# Side-chain requirements of a minibinder against intraflagellar transport protein 20

The binder covered a long, mainly helical surface of the intraflagellar transport protein 20 homolog from Bdelloidea. Aromatic and aliphatic side chains ran along this surface, with charged residues beside them. The starting minibinder had 75 residues in three helices, and met the target chiefly through the first and third.

Target sequence: MVEEALSNFGLFIDDENKIRLIDPERVTDSAELRDECKDFTDNVLEFKKIVDTLIEKTEEYSKQVEVARLKHYNIIS

Starting binder sequence: NPPGSPPSIAAAARRAIRNYKKIVKAVFKVLRAIKAGKGPKEIAKLIREVIRLLKKYGFDDPEVIRRLEKILKKL

The predicted pose of the binder on its target:
Amino acid sequence: MVEEALSNFGLFIDDENKIRLIDPERVTDSAELRDECKDFTDNVLEFKKIVDTLIEKTEEYSKQVEVARLKHYNIIS
Amino acid sequence: NPPGSPPSIAAAARRAIRNYKKIVKAVFKVLRAIKAGKGPKEIAKLIREVIRLLKKYGFDDPEVIRRLEKILKKL
Repeated sequence: MVEEALSNFGLFIDDENKIRLIDPERVTDSAELRDECKDFTDNVLEFKKIVDTLIEKTEEYSKQVEVARLKHYNIIS
Repeated sequence: NPPGSPPSIAAAARRAIRNYKKIVKAVFKVLRAIKAGKGPKEIAKLIREVIRLLKKYGFDDPEVIRRLEKILKKL
């Protein structure tokens, strides 16, 4: 989905997980367009870091909930 | 410029940035709620909103969605 959206914008994700223009010389007749694409690329990379943090913290949280529920169950039973 | 031209691409990029920022805001709501000690039902509600926005705006990496949905089943 992100890859499909990127392709529609003439972008791709390279081997270093960086968003690149497929052909920057052919797309960038405008400094504004080039600046907007770079801004988008930078934001997507930061977004990946934020999403990774979300996954890590919510997985940790779900384990804490499961442990708490097991302790509660054992107390009751 | 006609639809699908280079200026249309720049407008699409700006729209995507605005939409991703909405997702980031929803992500931080989850993180703040966890830090604040909110219960599993509240955290699940906030995670569902993140998933909804990811799908709505096309930032829905299948692995990310799979892991979030798996977490929801545990909450």

All structures, and every gain or loss in binding, were computed and remained untested by experiment. Each design was made from, and compared with, the best one so far, termed the incumbent.

## 1. Asn1 to Ser and Val24 to Ala

Changing Asn1 to Ser and Val24 to Ala raised predicted affinity, and both substitutions were carried forward. Position 1, in the terminal loop, made no lasting contact in either form. In helix 1, Val24 had rested against target Phe47 and Ile50, whereas alanine only grazed Ile50. Binder Ala13 gained target Phe40 and binder Ile17 gained target Asn43, while the binder's Ala12, Arg14 and Leu31 lost some packing. A smaller side chain may have let the helix settle differently, although neither substitution was tested alone.

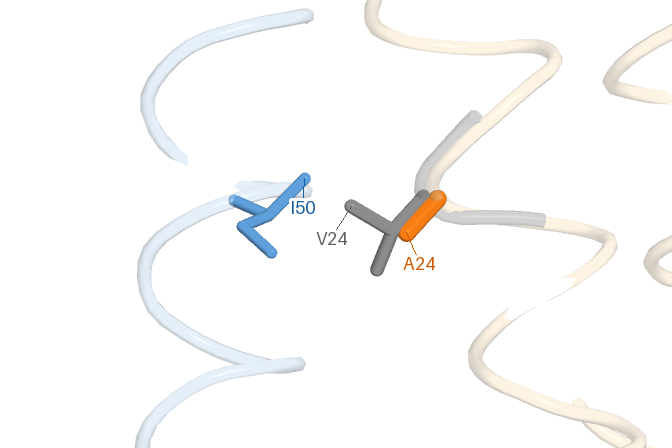
Val24 to Ala near target Ile50, with the old binder overlaid on the new pose, the old side chain gray, the new one orange and target residues blue. Dashes in these pictures mark polar contacts in a single prediction; the text follows the consensus of the predictions, so the two can differ.

## 2. Arg67 to Leu

Replacing Arg67 with Leu left predicted affinity about level, and the incumbent stayed. In helix 3, arginine had lain against target Ile55 and formed a salt bridge with Glu59. Leucine kept only the Ile55 contact, which suggested that the charge pair added little net benefit, or that nonpolar packing made up for it.

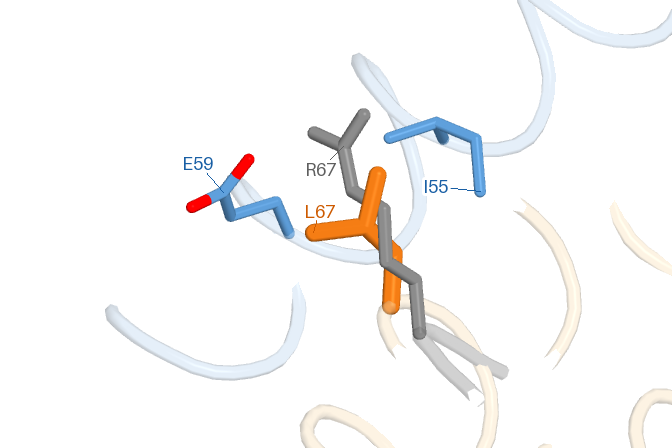
Arg67 to Leu beside target Ile55 and Glu59.

## 3. Pro6 to Leu and Ile71 to Lys

The design combining Pro6 to Leu with Ile71 to Lys came out far behind in the prediction and was dropped. Pro6, early in helix 1, had lacked a stable contact, while Ile71 in helix 3 had fitted against target Thr58 and Glu59. The variant could not be placed reliably on the target. Burying a charge at position 71 was a plausible cause, but an effect of removing the proline could not be excluded.

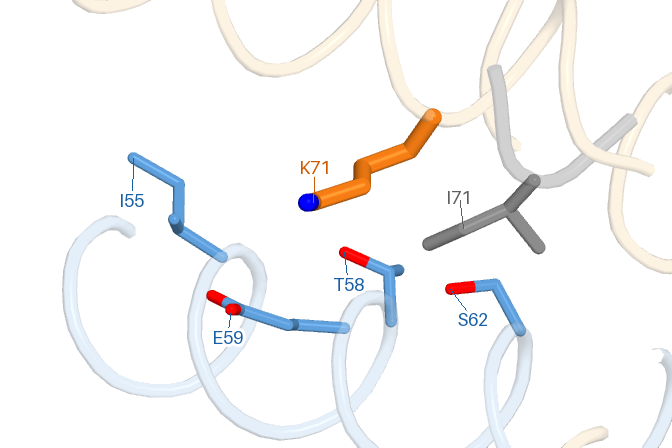
Ile71 to Lys among target Ile55, Thr58, Glu59 and Ser62.

## 4. Ala13 to Met

With Ala13 changed to Met, the design outperformed the incumbent in silico and replaced it. Alanine in helix 1 had reached only target Phe40, whereas methionine also reached Glu36 and Cys37. Binder Ala10 and Arg14 additionally gained packing against target Glu36. The long, flexible, nonpolar side chain probably filled space that alanine had left empty.

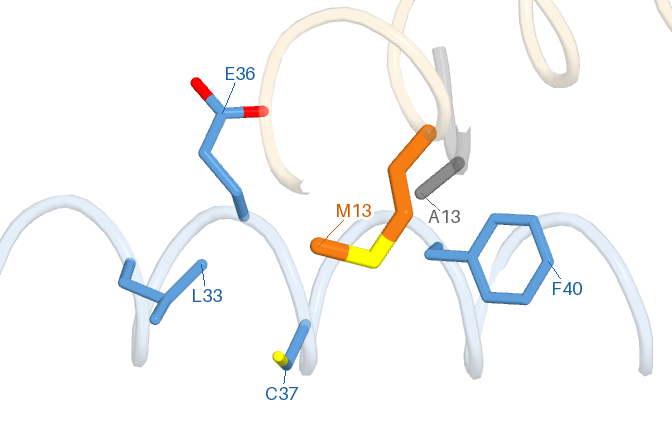
Ala13 to Met with target Leu33, Glu36, Cys37 and Phe40.

## 5. Met13 to Tyr

When Met13 was changed to Tyr, predicted affinity fell, so methionine was retained. Tyrosine touched the same target residues, Glu36, Cys37 and Phe40. Elsewhere, binder Ile9 lost target Phe9 and binder Tyr20 lost target Val44, although the binder's Phe59 and Leu75 gained contacts. The rigid ring may have fitted the site less well than methionine and shifted the helix.

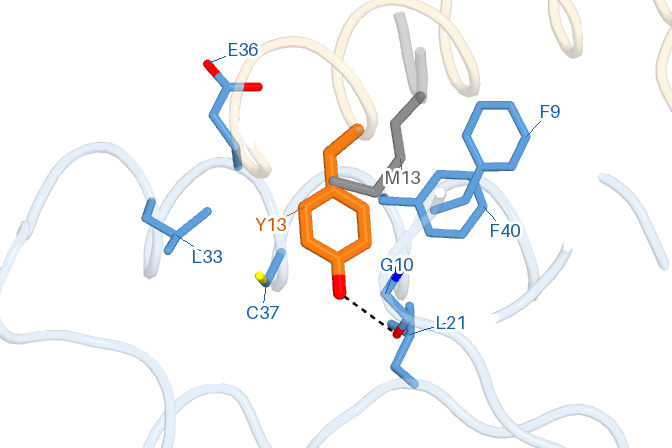
Met13 to Tyr amid target residues including Phe9, Leu33, Glu36, Cys37 and Phe40.

## 6. Ile17 to Val and Leu68 to Tyr

Together, Ile17 to Val and Leu68 to Tyr underperformed severely in silico, and neither was kept. Ile17 in helix 1 had contacted target Asp39, Phe40 and Asn43, and Leu68 in helix 3 had met target Leu54 and Ile55. No trustworthy bound arrangement emerged for the variant. Tyrosine may have crowded an aliphatic patch while valine shortened the reach of position 17, but their effects could not be separated.

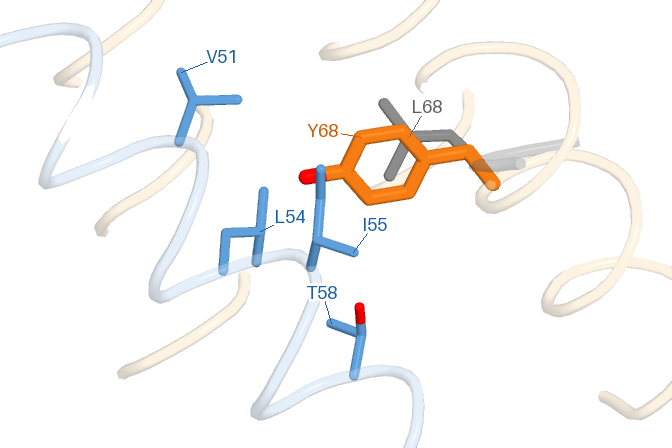
Leu68 to Tyr facing target Val51, Leu54, Ile55 and Thr58.

## 7. Met13 to Arg

Met13 to Arg came out behind in the prediction and was set aside. Arginine formed a salt bridge with target Glu36 and still touched Phe40, but gave up Cys37. Binder Ile9 and Ala10 also lost contacts, while Phe59 gained target Phe47. At this position, nonpolar filling appeared to be worth more than a complementary charge.

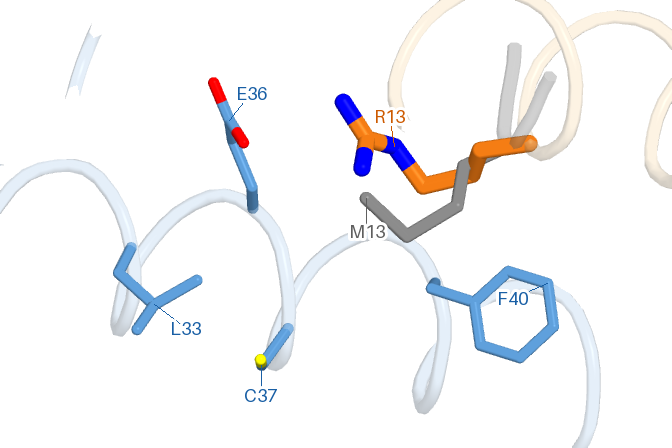
Met13 to Arg with target Leu33, Glu36, Cys37 and Phe40.

## 8. Leu31 to Gln

Changing Leu31 to Gln lowered predicted affinity sharply, and the incumbent stood. Leucine in helix 1 had leaned on target Lys57, whereas glutamine only brushed the target's Ile50, Thr53 and Leu54. An amide near this largely nonpolar patch probably shed water without gaining a hydrogen bond in return, although the contact changes alone seemed modest for so large a fall.

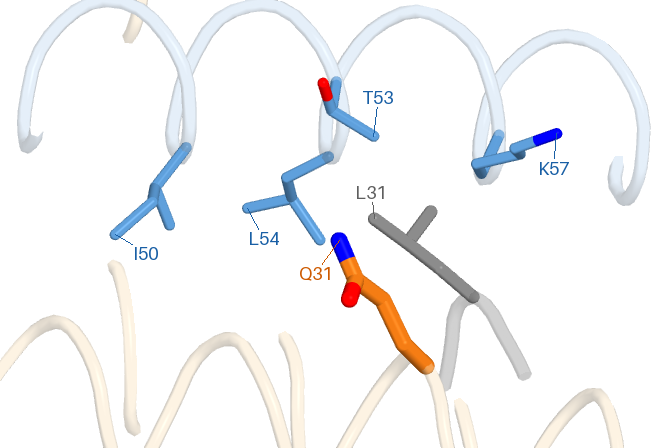
Leu31 to Gln near target Ile50, Thr53, Leu54 and Lys57.

## 9. Arg14 to Val

The Arg14 to Val design underperformed in silico and was not adopted. From helix 1, arginine had both lain along target Glu36 and formed a salt bridge with it. Valine, short and uncharged, scarcely reached that residue, and binder Ile9 lost target Phe9. Length and positive charge may both have mattered here.

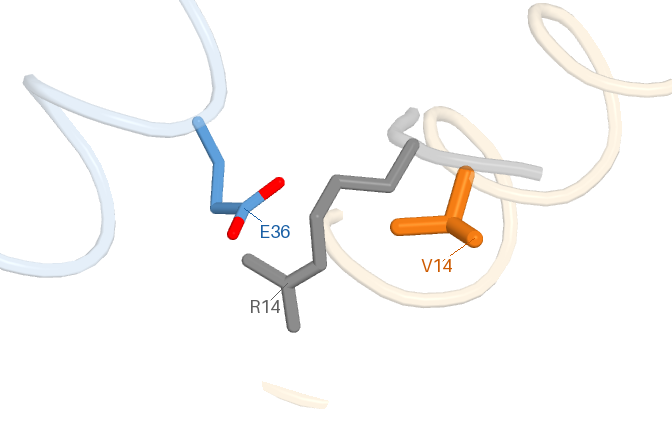
Arg14 to Val opposite target Glu36.

## 10. Val27 to Ile

Changing binder Val27 to Ile put the design ahead in the prediction, making it the new incumbent. This helix 1 position kept its contacts with target Ile50 and Leu54 and added Val51. The extra carbon presumably filled the hydrophobic patch more completely while preserving valine's branched shape.

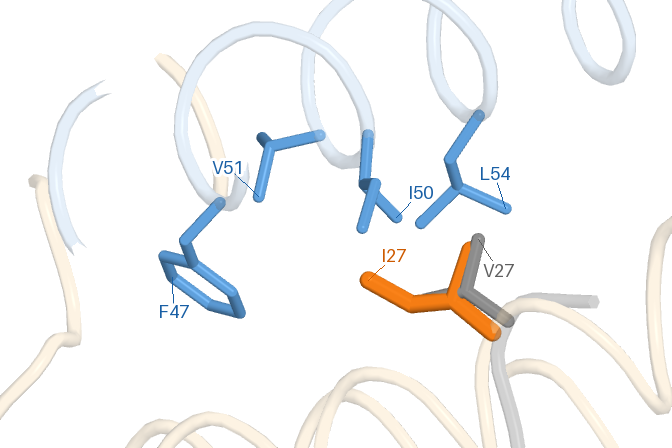
Binder Val27 to Ile against target Phe47, Ile50, Val51 and Leu54.

## 11. Lys38 to Glu and Pro40 to Asp

On changing Lys38 to Glu and Pro40 to Asp, predicted affinity fell, and both were discarded. The backbone of loop residue Lys38 had hydrogen-bonded to target Tyr61, which glutamate hardly contacted. In helix 2, Asp40 kept proline's contact with target Val65, adding a hydrogen bond to Tyr61 and a salt bridge with Arg69. Far away, however, binder Ala12, Met13 and Arg14 lost packing. The new polar contacts may have come at the expense of the fit at the other end.

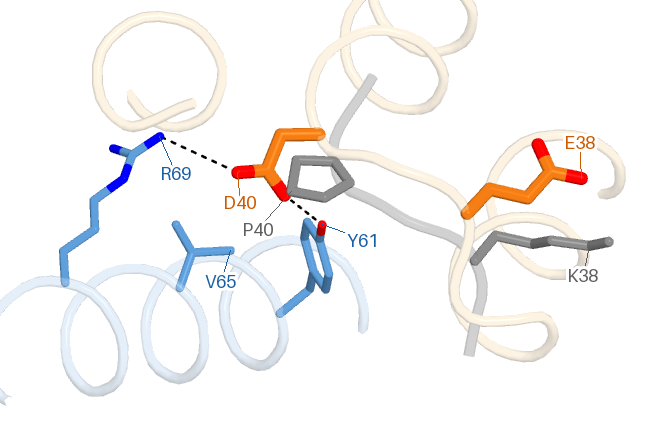
Pro40 to Asp and Lys38 to Glu around target Tyr61, Val65 and Arg69.

## 12. Ala24 to Leu

Ala24 to Leu finished behind the incumbent in the prediction, so alanine remained. Leucine pressed against target Phe47 and Ile50, which alanine only skimmed, and binder Tyr20, Leu31 and Phe59 gained contacts. Binder Ile27, however, lost target Val51. In keeping with design 1, bulk at position 24 may have kept neighbouring side chains from seating well.

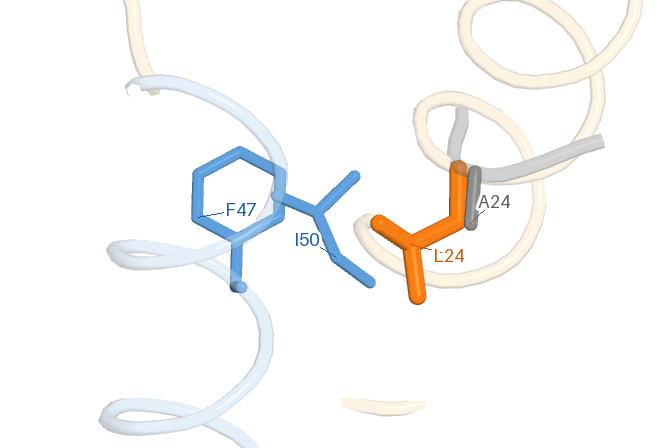
Ala24 to Leu beside target Phe47 and Ile50.

## 13. Arg14 to Glu and Phe28 to Leu

Pairing Arg14 to Glu with Phe28 to Leu lowered predicted affinity, and the incumbent was unchanged. Glutamate replaced the salt bridge to target Glu36 with a nearby like charge. Further along helix 1, leucine did not maintain phenylalanine's contact with target Ile50. Binder Ala10, Met13 and Ile17 lost contacts too. Repulsion and reduced packing could each have contributed.

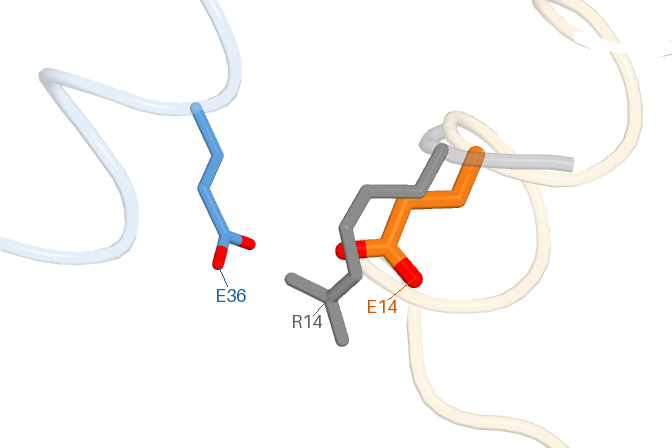
Arg14 to Glu next to target Glu36.

## 14. Leu68 to Phe

With Leu68 changed to Phe, the design underperformed by a wide margin in silico and was rejected. Phenylalanine still met target Leu54 and Ile55, and binder Tyr20, Leu31 and Val50 gained contacts, while Ala12 lost target Phe9. These changes did not account for the result. Taken with design 6, it suggested that an aromatic ring was too bulky for this site.

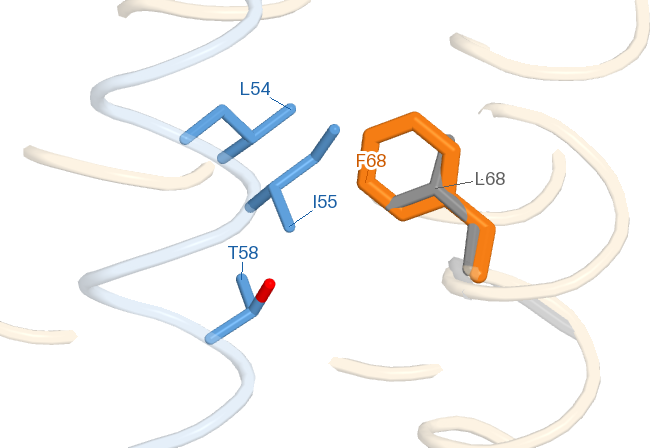
Leu68 to Phe near target Leu54, Ile55 and Thr58, with the old binder overlaid on the new pose.

## 15. Pro6 to Leu and Tyr20 to Lys

Pro6 to Leu with Tyr20 to Lys came out roughly even in the prediction, and neither was carried forward. In this incumbent, Pro6 touched target Val27 and Leu33, whereas leucine made only glancing contact with Leu33. In mid-helix 1, Lys20 kept tyrosine's contact with target Phe47, presumably through its aliphatic stem, but lost Val44. Unless the effects cancelled, both positions were tolerant, which pointed to Ile71 to Lys as the likelier problem in design 3.

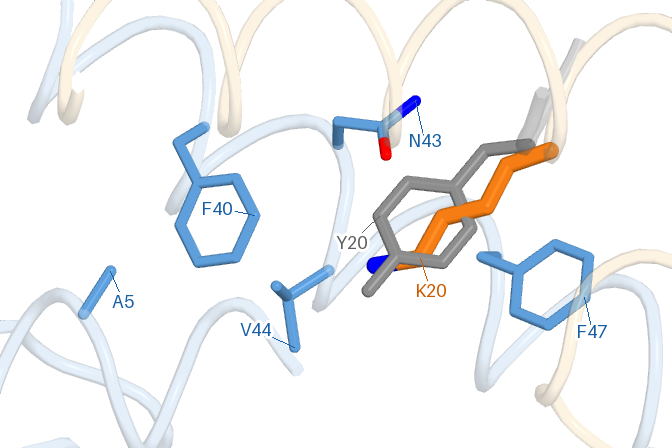
Tyr20 to Lys among target Ala5, Phe40, Asn43, Val44 and Phe47.

## 16. Met13 to Ile and Lys74 to Asp

Combining Met13 to Ile and Lys74 to Asp reduced predicted affinity, so the incumbent was kept. Isoleucine retained target Cys37 and Phe40 but exchanged Phe9, which methionine reached in this incumbent, for Glu36. In helix 3, Asp74 preserved the backbone hydrogen bond to target Arg69 but lost lysine's packing against Ser62. The shorter reach of either side chain could have been responsible.

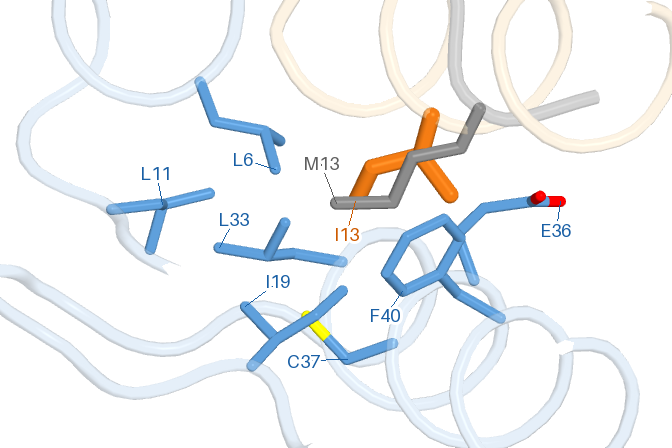
Met13 to Ile amid target residues including Leu33, Glu36, Cys37 and Phe40.

## The final design and the preferences of the target

Design 10 was the best overall and came out far ahead of the start in the prediction, with a confidently modelled interface. It carried Asn1 to Ser, Ala13 to Met, Val24 to Ala and Val27 to Ile.

Final binder sequence: SPPGSPPSIAAAMRRAIRNYKKIAKAIFKVLRAIKAGKGPKEIAKLIREVIRLLKKYGFDDPEVIRRLEKILKKL

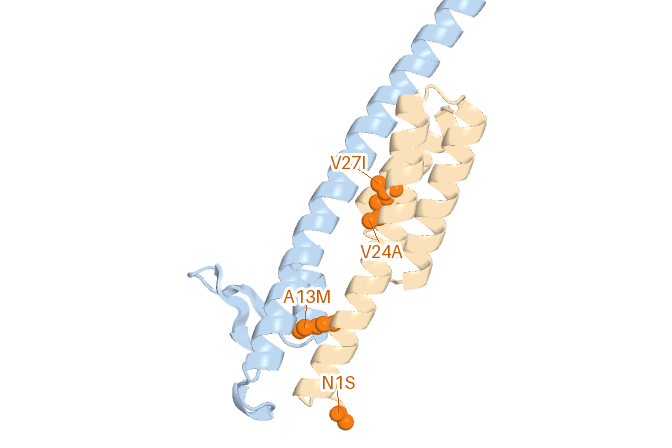
The final complex, with the target pale blue, the binder pale orange and side chains differing from the start shown as orange spheres.

The predictions favored well-fitted nonpolar side chains along the target's helical face. In binder helix 1, these were a flexible Met13 against target Cys37 and Phe40, a branched Ile27 against target Ile50, Val51 and Leu54, and Leu31 beside target Lys57. In helix 3, they were Leu68 against target Leu54 and Ile55 and, less certainly, Ile71 against target Thr58 and Glu59. A small residue was preferred at binder position 24, as was Arg14 opposite target Glu36, whereas the salt bridge of binder Arg67 appeared replaceable.

The predictions disfavored aromatic rings at binder positions 13 and 68, arginine at 13, a polar amide at 31, bulk at 24 and probably a charge at 71. Additional contacts did not by themselves raise predicted affinity, which seemed to depend more on matching the size and polarity of each side chain to its site.